Researcher: The target is the addiction module antidote protein from Gammaproteobacteria: MGKTAEFKTSDYLQSEQDRAEYLKVALESNDDKLILLAMREIIDSMGGMSQLSQDTGLARESLYRTLSKKGNPRFDTLIKLLDYIGLEIDFIPKHKKAV

The starting nanobody, numbered sequentially, is: QVQLVESGGGLVQAGGSLRLSCAASGFTLSDASTWWYRQAPGKEREWVAAIGLISGETWYADSVKGRFTISRDNAKNTVYLQMNSLKPEDTAVYYCNVPDPRRGGGVKNYWGQGTQVTVSA

Computed backbone of the complex, before any changes:
């Protein structure tokens, strides 16, 4: 039987590669709100905030605040979230050789 | 083939309003988030507003919050950007953008051609 809505965000962003590409597109905006929205949508594809809280031990209310329109995640929280979604930080030199 | 077509731009006096449309063909807009960007001459492209995937939750850049409203009409497969209290610094080409997180095929990042908004003092 169908559950609720006919389709869920869990039908999208199913691979770690897709999640990385989605965040990359959001990062090009240089706007932290759009990056947070993209993170929120990836989390929704993985079972939402309740599942995230259960799997990470982070408090649900803190996660809702962190991933809200007004959120400003602490660095340690960001690292945990990235690890949860299967991603890690890599540093790329800001100065690229101009062509 | 996927196409996004913006319309509704034009010349308007400061304090005025415009409603931009982003009509999609070959793609159902409710299957992805839709983002609006703008780019003024000589400046970097700037994100303006987004409407979320399923929930339809709306998000805005600080520069437009309270003045712009994004919405979606699924029956018309169209996303709108209502722009009120326009200022000369809102002058830009406005683009709709759909980063489609396709099943197993990576993210296909679609852009419209843009529509010019000019706000005179």
């Amino acid at each position: 039987m169908g559950k609720t809505a006919e389709f869920k965000t869990s039908d999208y962003l199913q691979s770690e590669q897709d999640r990385a590409e989605y965040l990359k597109v959001a990062l090009e905006s240089n706007d932290d709100k759009l990056i947070l929205l993209a993170m929120r949508e990836i989390i929704d594809s993985m079972g939402g905030m309740s599942q995230l809280s259960q799997d990470t031990g982070l408090a649900r209310e803190s996660l809702y605040r962190t991933l809200s329109k007004k959120g400003n995640p602490r660095f340690d929280t960001l690292i945990k979230l990235l690890d949860y979604i299967g991603l890690e930080i890599d540093f790329i030199p800001k100065h690229k050789k101009a062509v | 083939q996927v196409q996004l077509v913006e319309s509704g731009g034009g010349l308007v006096q400061a304090g005025g309003s415009l409603r931009l449309s982003c009509a999609a063909s070959g793609f159902t807009l409710s299957d992805a988030s839709t983002w609006w960007y703008r780019q003024a001459p000589g400046k970097e492209r700037e994100w303006v507003a987004a409407i979320g995937l399923i929930s339809g939750e709306t998000w805005y850049a600080d520069s437009v919050k309270g003045r712009f409203t994004i919405s979606r009409d699924n029956a018309k497969n169209t996303v709108y950007l209502q722009m009120n209290s326009l200022k000369p610094e809102d002058t830009a080409v406005y683009y709709c953008n759909v980063p489609d997180p396709r099943r197993g095929g990576g993210v296909k990042n679609y852009w419209g051609q843009g529509t010019q908004v000019t706000v005179s003092a």

Modeller: However plausible, the structures and binding effects here are all computed, not measured.

Researcher: Binder V107, in CDR3, packs against target E21 and Y22 and makes a backbone hydrogen bond to E21. Hypothetically, would V107W make binding worse or better?

Modeller: Far worse, by prediction. Tryptophan reaches more of the target, including T9, Y12, L13 and V25, but the pose shifts and binder Y37 and I54 lose contacts. The ring is probably too bulky.

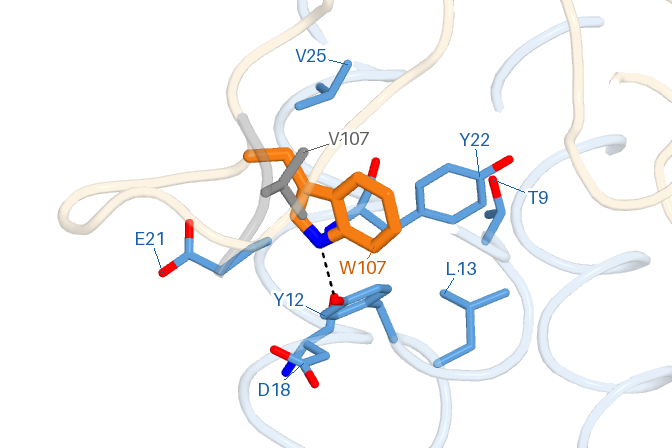
V107W (old side chain gray, new orange) with target Y12, E21 and Y22 (blue). Each close-up shows one of several predicted models, with close polar atoms joined by dashes; the text follows the consensus of the predictions, so the two can differ.

Researcher: Binder L53, in CDR2, packs on target Y12, its backbone bonding to E41. In which direction does L53I push binding?

Modeller: Nowhere much, in the prediction. Isoleucine keeps both contacts and adds target F7, while binder I54 loses target T9, apparently an even trade. We keep the starting design.

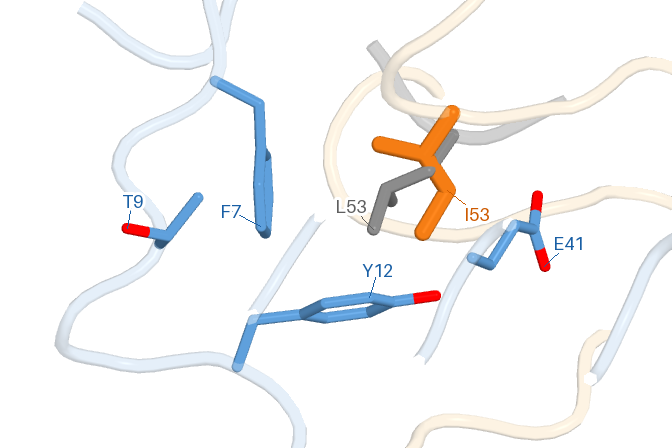
L53I with target F7, Y12 and E41.

Researcher: Binder W35 covers target Y22, V25, A26 and L34; G52 grazes E41; W59 lies against K33, L36, L37, S68 and K69. My colleague thinks the W35M, G52H, W59S variant binds more poorly. True?

Modeller: Yes, predicted binding is far poorer, and no reliable pose emerges. Removing two broad aromatic surfaces is a likely cause, though the three mutations aren't separated.

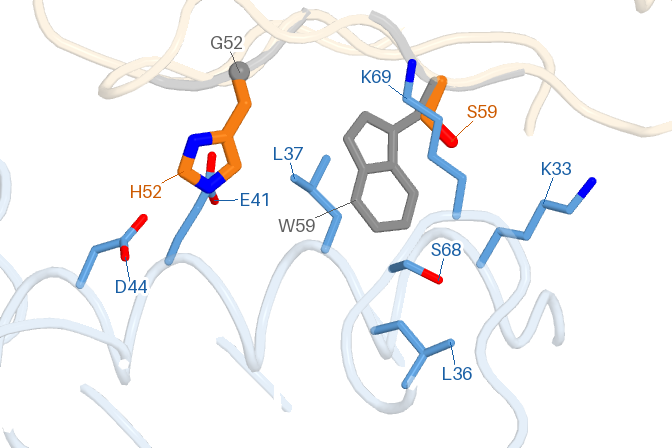
W59S and G52H laid onto the earlier pose, with target K33, L37 and E41.

Researcher: Binder P101, in CDR3, touches target Y12, L13 and Y22. What is the net effect of P101T?

Modeller: A predicted gain, making this the running best. Threonine keeps L13 and Y22 but loses Y12, so contacts don't explain it. Removing proline's ring may let the backbone settle better.

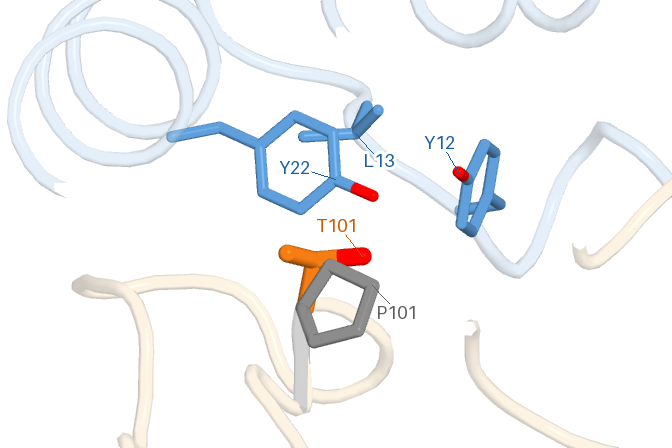
P101T with target Y12, L13 and Y22.

Researcher: Binder G52 brushes target L37 and E41, and G104 brushes D18. Would G52H with G104T be worse or better?

Modeller: Worse, as modelled. Histidine packs on target L37, E41 and D44 and hydrogen-bonds to D44, while threonine makes no lasting contact. Losing either flexible glycine might cost more than those contacts repay.

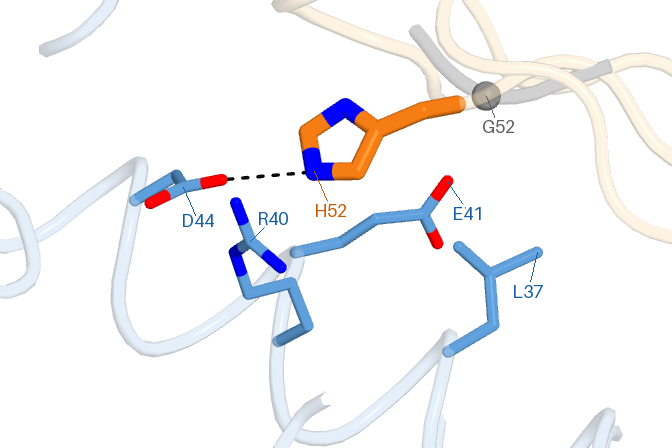
G52H with target L37, E41 and D44.

Researcher: Binder S33, in CDR1, lightly touches target Y22, L37 and E41, and L53 still holds Y12 and E41. Which way do S33Q and L53F push binding?

Modeller: Sharply downward, in the prediction. Glutamine hydrogen-bonds to target Y22, phenylalanine packs on F7 and Y12, and both press on E41. Binder E57 loses target K69. Two larger side chains may crowd this area.

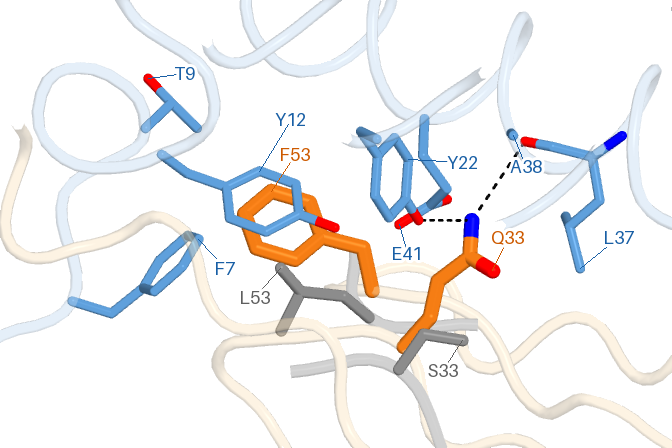
S33Q and L53F with target F7, Y12, Y22 and E41.

Researcher: Binder E57, in CDR2, forms a salt bridge with target R40 and touches K69; T101 packs on L13 and Y22. Does E57D with T101A bind more poorly, as my colleague suspects?

Modeller: No, predicted binding is comparable, and the running best stands. Aspartate keeps the charge but no stable contact. Alanine loses target Y22 but gains a backbone hydrogen bond with L13, so the effects may cancel.

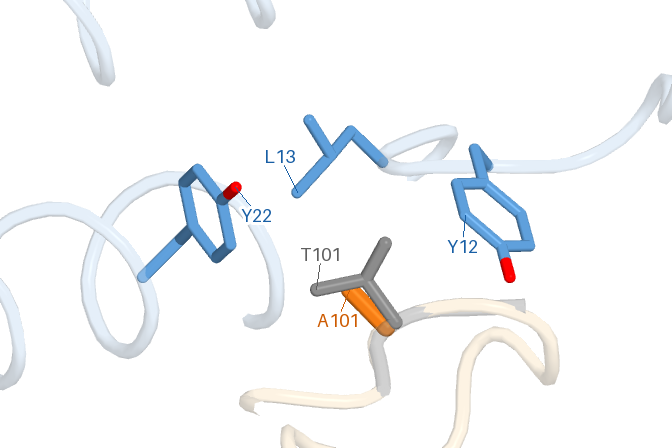
T101A with target Y12, L13 and Y22.

Researcher: The backbone of binder G106, in CDR3, hydrogen-bonds to target D18. What is the net effect of G106P?

Modeller: A predicted loss. Proline only grazes D18. It has no backbone NH to donate and stiffens the loop, and either could explain the drop.

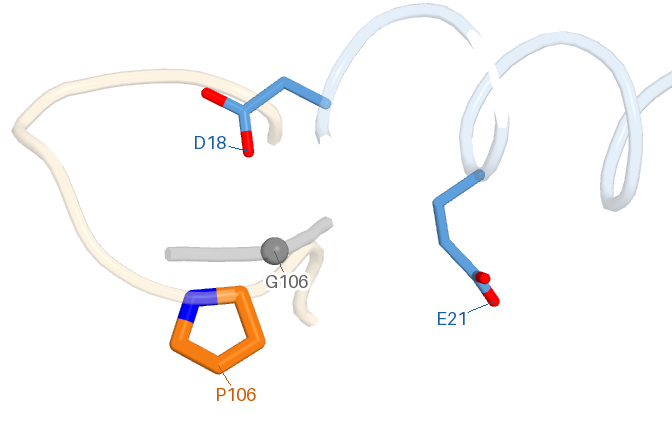
G106P with target D18 and E21.

Researcher: Binder G52 skims target L37 and E41, while L53 touches Y12 and bonds to E41. Would G52A with L53V hurt or help?

Modeller: They are predicted to help, and both enter the running best. Alanine packs on target E41, and valine keeps leucine's contacts while adding F7. Binder S33 gains a hydrogen bond to target E41. Compact side chains may seat CDR2 more snugly, though neither mutation can take sole credit.

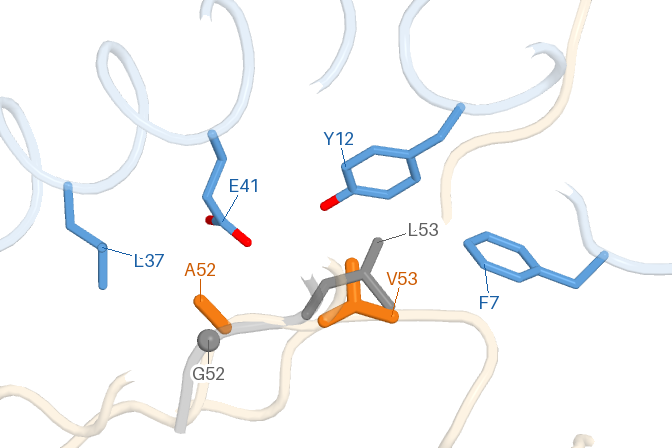
L53V and G52A with target F7, Y12, L37 and E41.

Researcher: Binder D31, in CDR1, brushes target F7 and Y12, and E57 pairs with R40. Where do D31S and E57Q take binding?

Modeller: Far downward, by prediction. Serine packs on target F7, and glutamine touches K69 without the salt bridge. Losing two negative charges may be responsible.

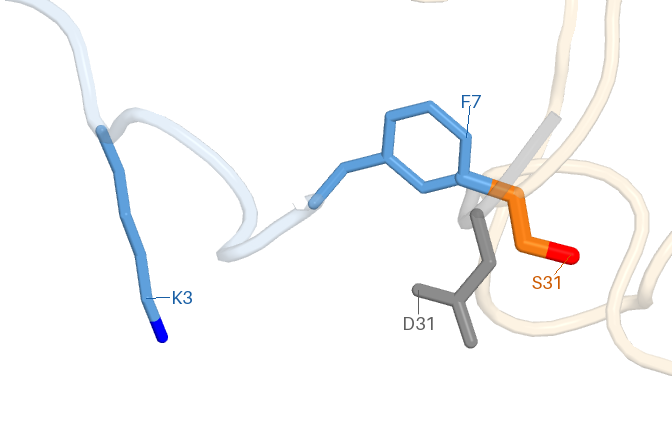
D31S with target K3 and F7.

Researcher: My colleague thinks E57Q alone, replacing that same partner of target R40, binds more poorly. Your opinion?

Modeller: The prediction agrees, though the loss is smaller, suggesting D31S contributed before. Glutamine hardly reaches target K69. It is glutamate's size but neutral, so charge probably matters beside target R40 and K69.

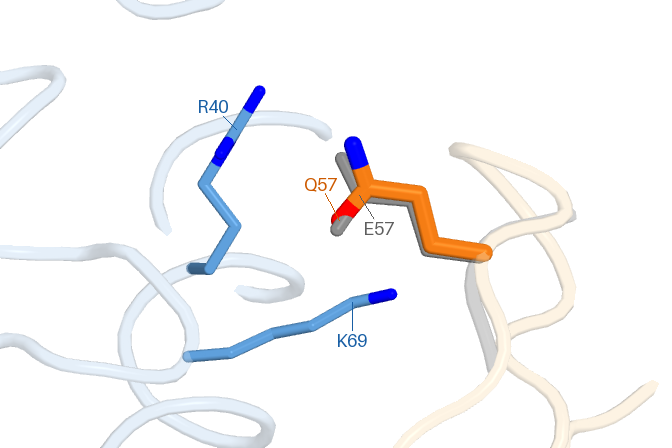
E57Q with target R40 and K69.

Researcher: Binder A50 grazes target L34 and L37, A52 packs on E41, and R102 grazes D11. What is the net effect of A50V, A52T and R102A?

Modeller: A large predicted loss. Valine and threonine both pack on target L37, alanine meets Y12, and binder V107 loses target Y22. Two branched side chains may crowd the target helix, but the lost arginine could also matter.

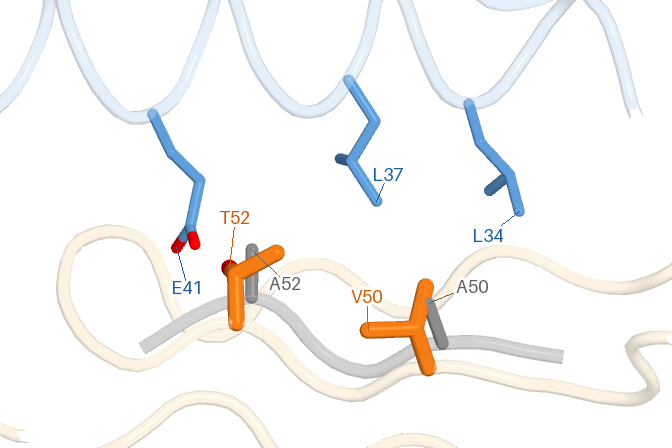
A52T and A50V with target L34, L37 and E41.

Researcher: Binder D31 skims target F7 and Y12, and W35 spans Y22, V25, A26 and L34. Would D31R with W35L be worse or better?

Modeller: Worse, as computed. Arginine touches target A5, and leucine retains only L34. It seems too small for tryptophan's hydrophobic patch, although the charge reversal may share the blame.

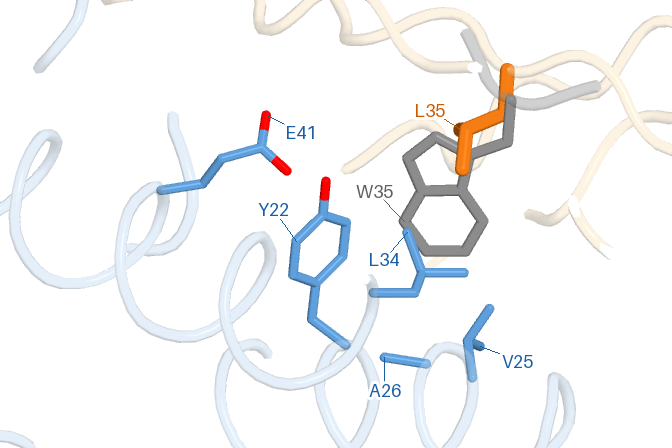
W35L with target Y22, V25, A26 and L34.

Researcher: Binder S33 hydrogen-bonds to target Y12 and E41. In CDR3, P99 packs on target Y22 and N109 on V25. Which way do S33D, P99I and N109R push binding?

Modeller: Upward, by prediction, and all three join the running best. Aspartate hydrogen-bonds to target Y22, despite sitting near the like-charged E41. Isoleucine keeps Y22, and arginine keeps V25 while adding a salt bridge to E28. The new polar pairings plausibly help, but their shares are unknown.

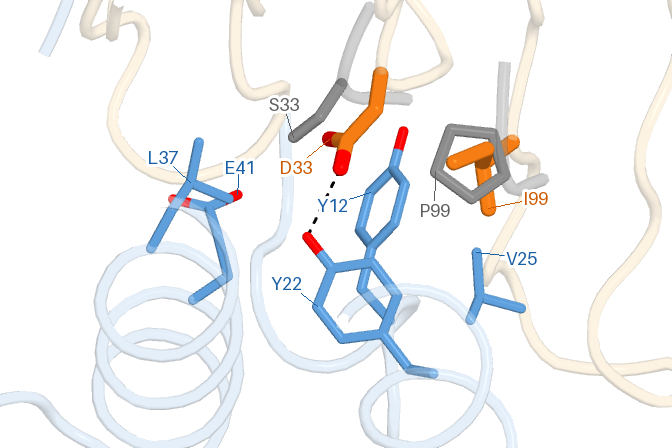
S33D and P99I with target Y22, V25 and E41.

Researcher: Binder E57 engages target R40 and K69, G106 now just brushes D18, and V107 packs on D18, E21 and Y22. Is my colleague right that E57D, G106E and V107L together bind more poorly?

Modeller: No, modelled binding is similar, so the running best stays. Aspartate loses the salt bridge, the new glutamate's backbone bonds to target D18, and leucine keeps E21 and Y22. Retaining the charge at 57 and moderate size at 107 may suffice.

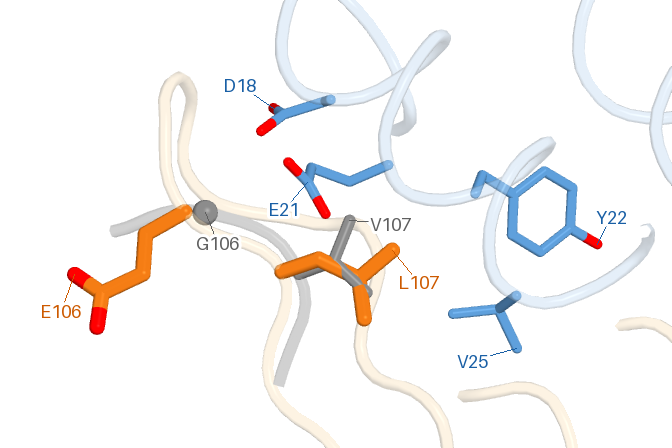
V107L and G106E with target D18, E21 and Y22.

Researcher: Binder W35 rests on target Y22, V25, A26 and L34, and E57 on R40 and K69. What is the net effect of W35Y with E57V?

Modeller: A large predicted loss, with no dependable pose. Tyrosine is smaller and more polar than tryptophan, and valine is uncharged. Either could undermine the interface.

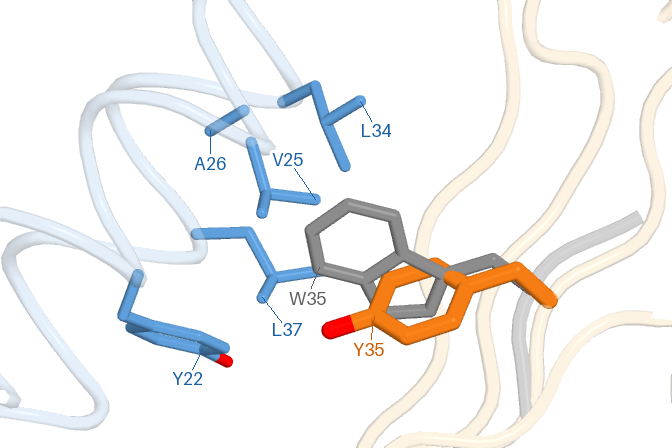
W35Y laid onto the earlier pose, with target Y22, V25 and L34.

Researcher: Binder D33 bonds to target Y22, A52 packs on L37 and E41, and W59 covers K33, L36, L37, R40 and K69. Would D33M, A52Y and W59D hurt or help?

Modeller: They are predicted to hurt badly, leaving the binder's placement uncertain. Plausibly tyrosine overfills a tight site and aspartate puts charge against the target's leucines, while methionine gives up the hydrogen bond.

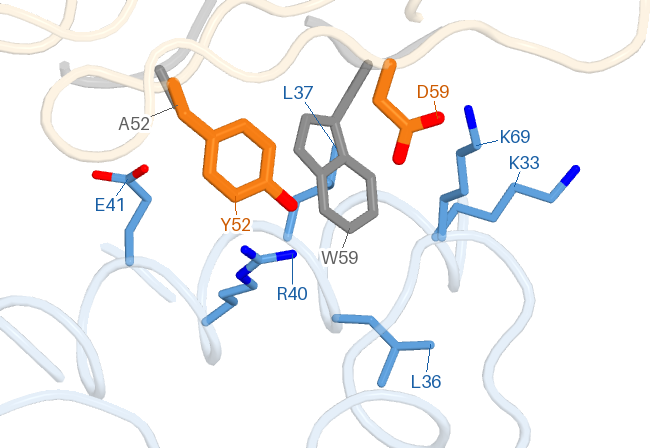
W59D and A52Y with target L36, L37, R40 and E41.

Researcher: With binder W35 on the patch around target V25, and E57 beside R40 and K69, where do W35L and E57R take binding?

Modeller: Steeply downward in the prediction, again without a trustworthy pose. Leucine probably underfills the patch, while arginine would face two positive target residues.

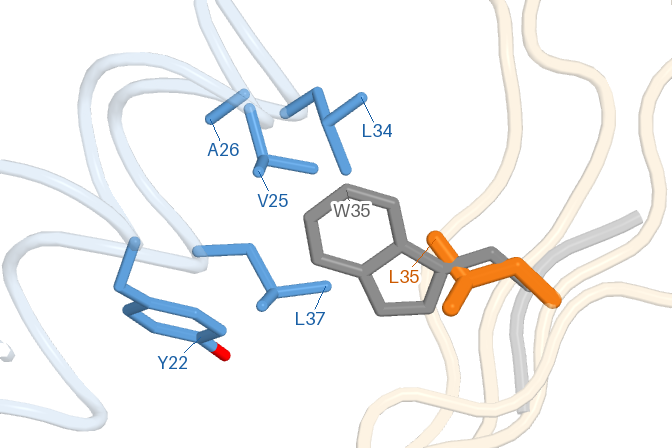
W35L laid onto the earlier pose, with target Y22, V25 and L34.

Researcher: Binder S30's backbone bonds to target K3, I99 packs on Y22, and T101 touches Y22 and pairs backbones with L13. My colleague expects S30Q, I99R and T101S to weaken binding. Do they?

Modeller: Yes, greatly, as predicted. Serine keeps threonine's contacts, but glutamine loses target K3 and arginine moves to V25. Binder W35 also loses target Y22, so disrupted packing around that ring is a likely cause.

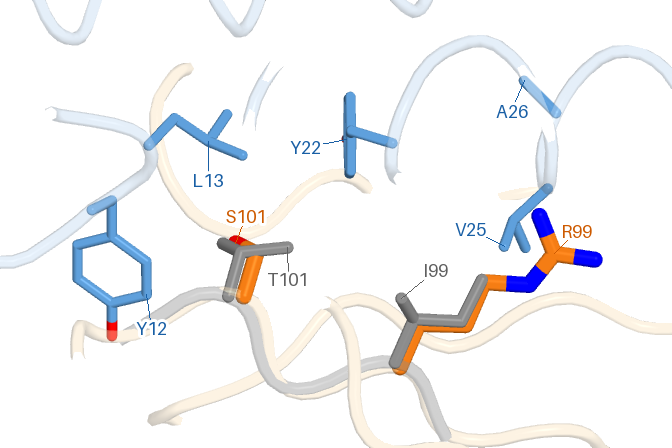
T101S and I99R with target L13, Y22 and V25.

Researcher: Which design is best overall?

Modeller: The one carrying S33D, G52A, L53V, P99I, P101T and N109R. It has a confidently modelled interface and far better predicted binding than the start: QVQLVESGGGLVQAGGSLRLSCAASGFTLSDADTWWYRQAPGKEREWVAAIAVISGETWYADSVKGRFTISRDNAKNTVYLQMNSLKPEDTAVYYCNVIDTRRGGGVKRYWGQGTQVTVSA

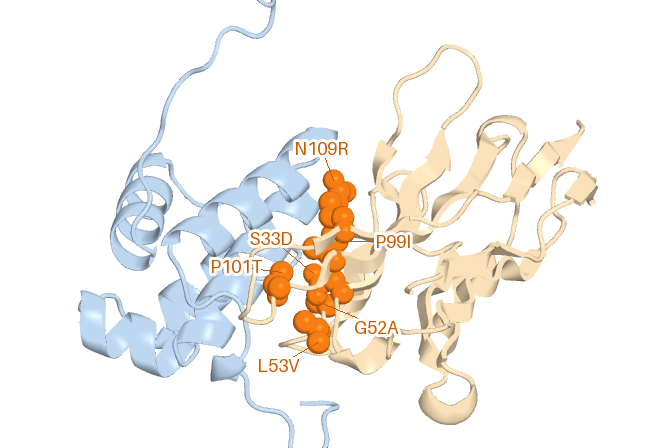
The final complex, target pale blue and binder pale orange, with changed side chains as orange spheres.

Researcher: What does this target want from a binder?

Modeller: The predictions favor tryptophans at binder 35 and 59, covering the target's Y22 to L34 patch and its L36 and L37 region, though neither was replaced alone. Binder W47 adds framework packing on target K33 and L34. They favor a small residue at binder 52, a compact aliphatic one at 53, and moderate hydrophobic ones at 99 and 107 around target Y22. Threonine beats proline at 101.

Among polar residues, they favor an acid at binder 57 near target R40 and, less certainly, aspartate at 33 for target Y22 and arginine at 109 for target E28. Avoid tryptophan at 107, proline at 106, losing the charge at 57, and probably bulk at 52. Extra contacts often accompany poorer predicted binding, so fit seems to matter more than reach.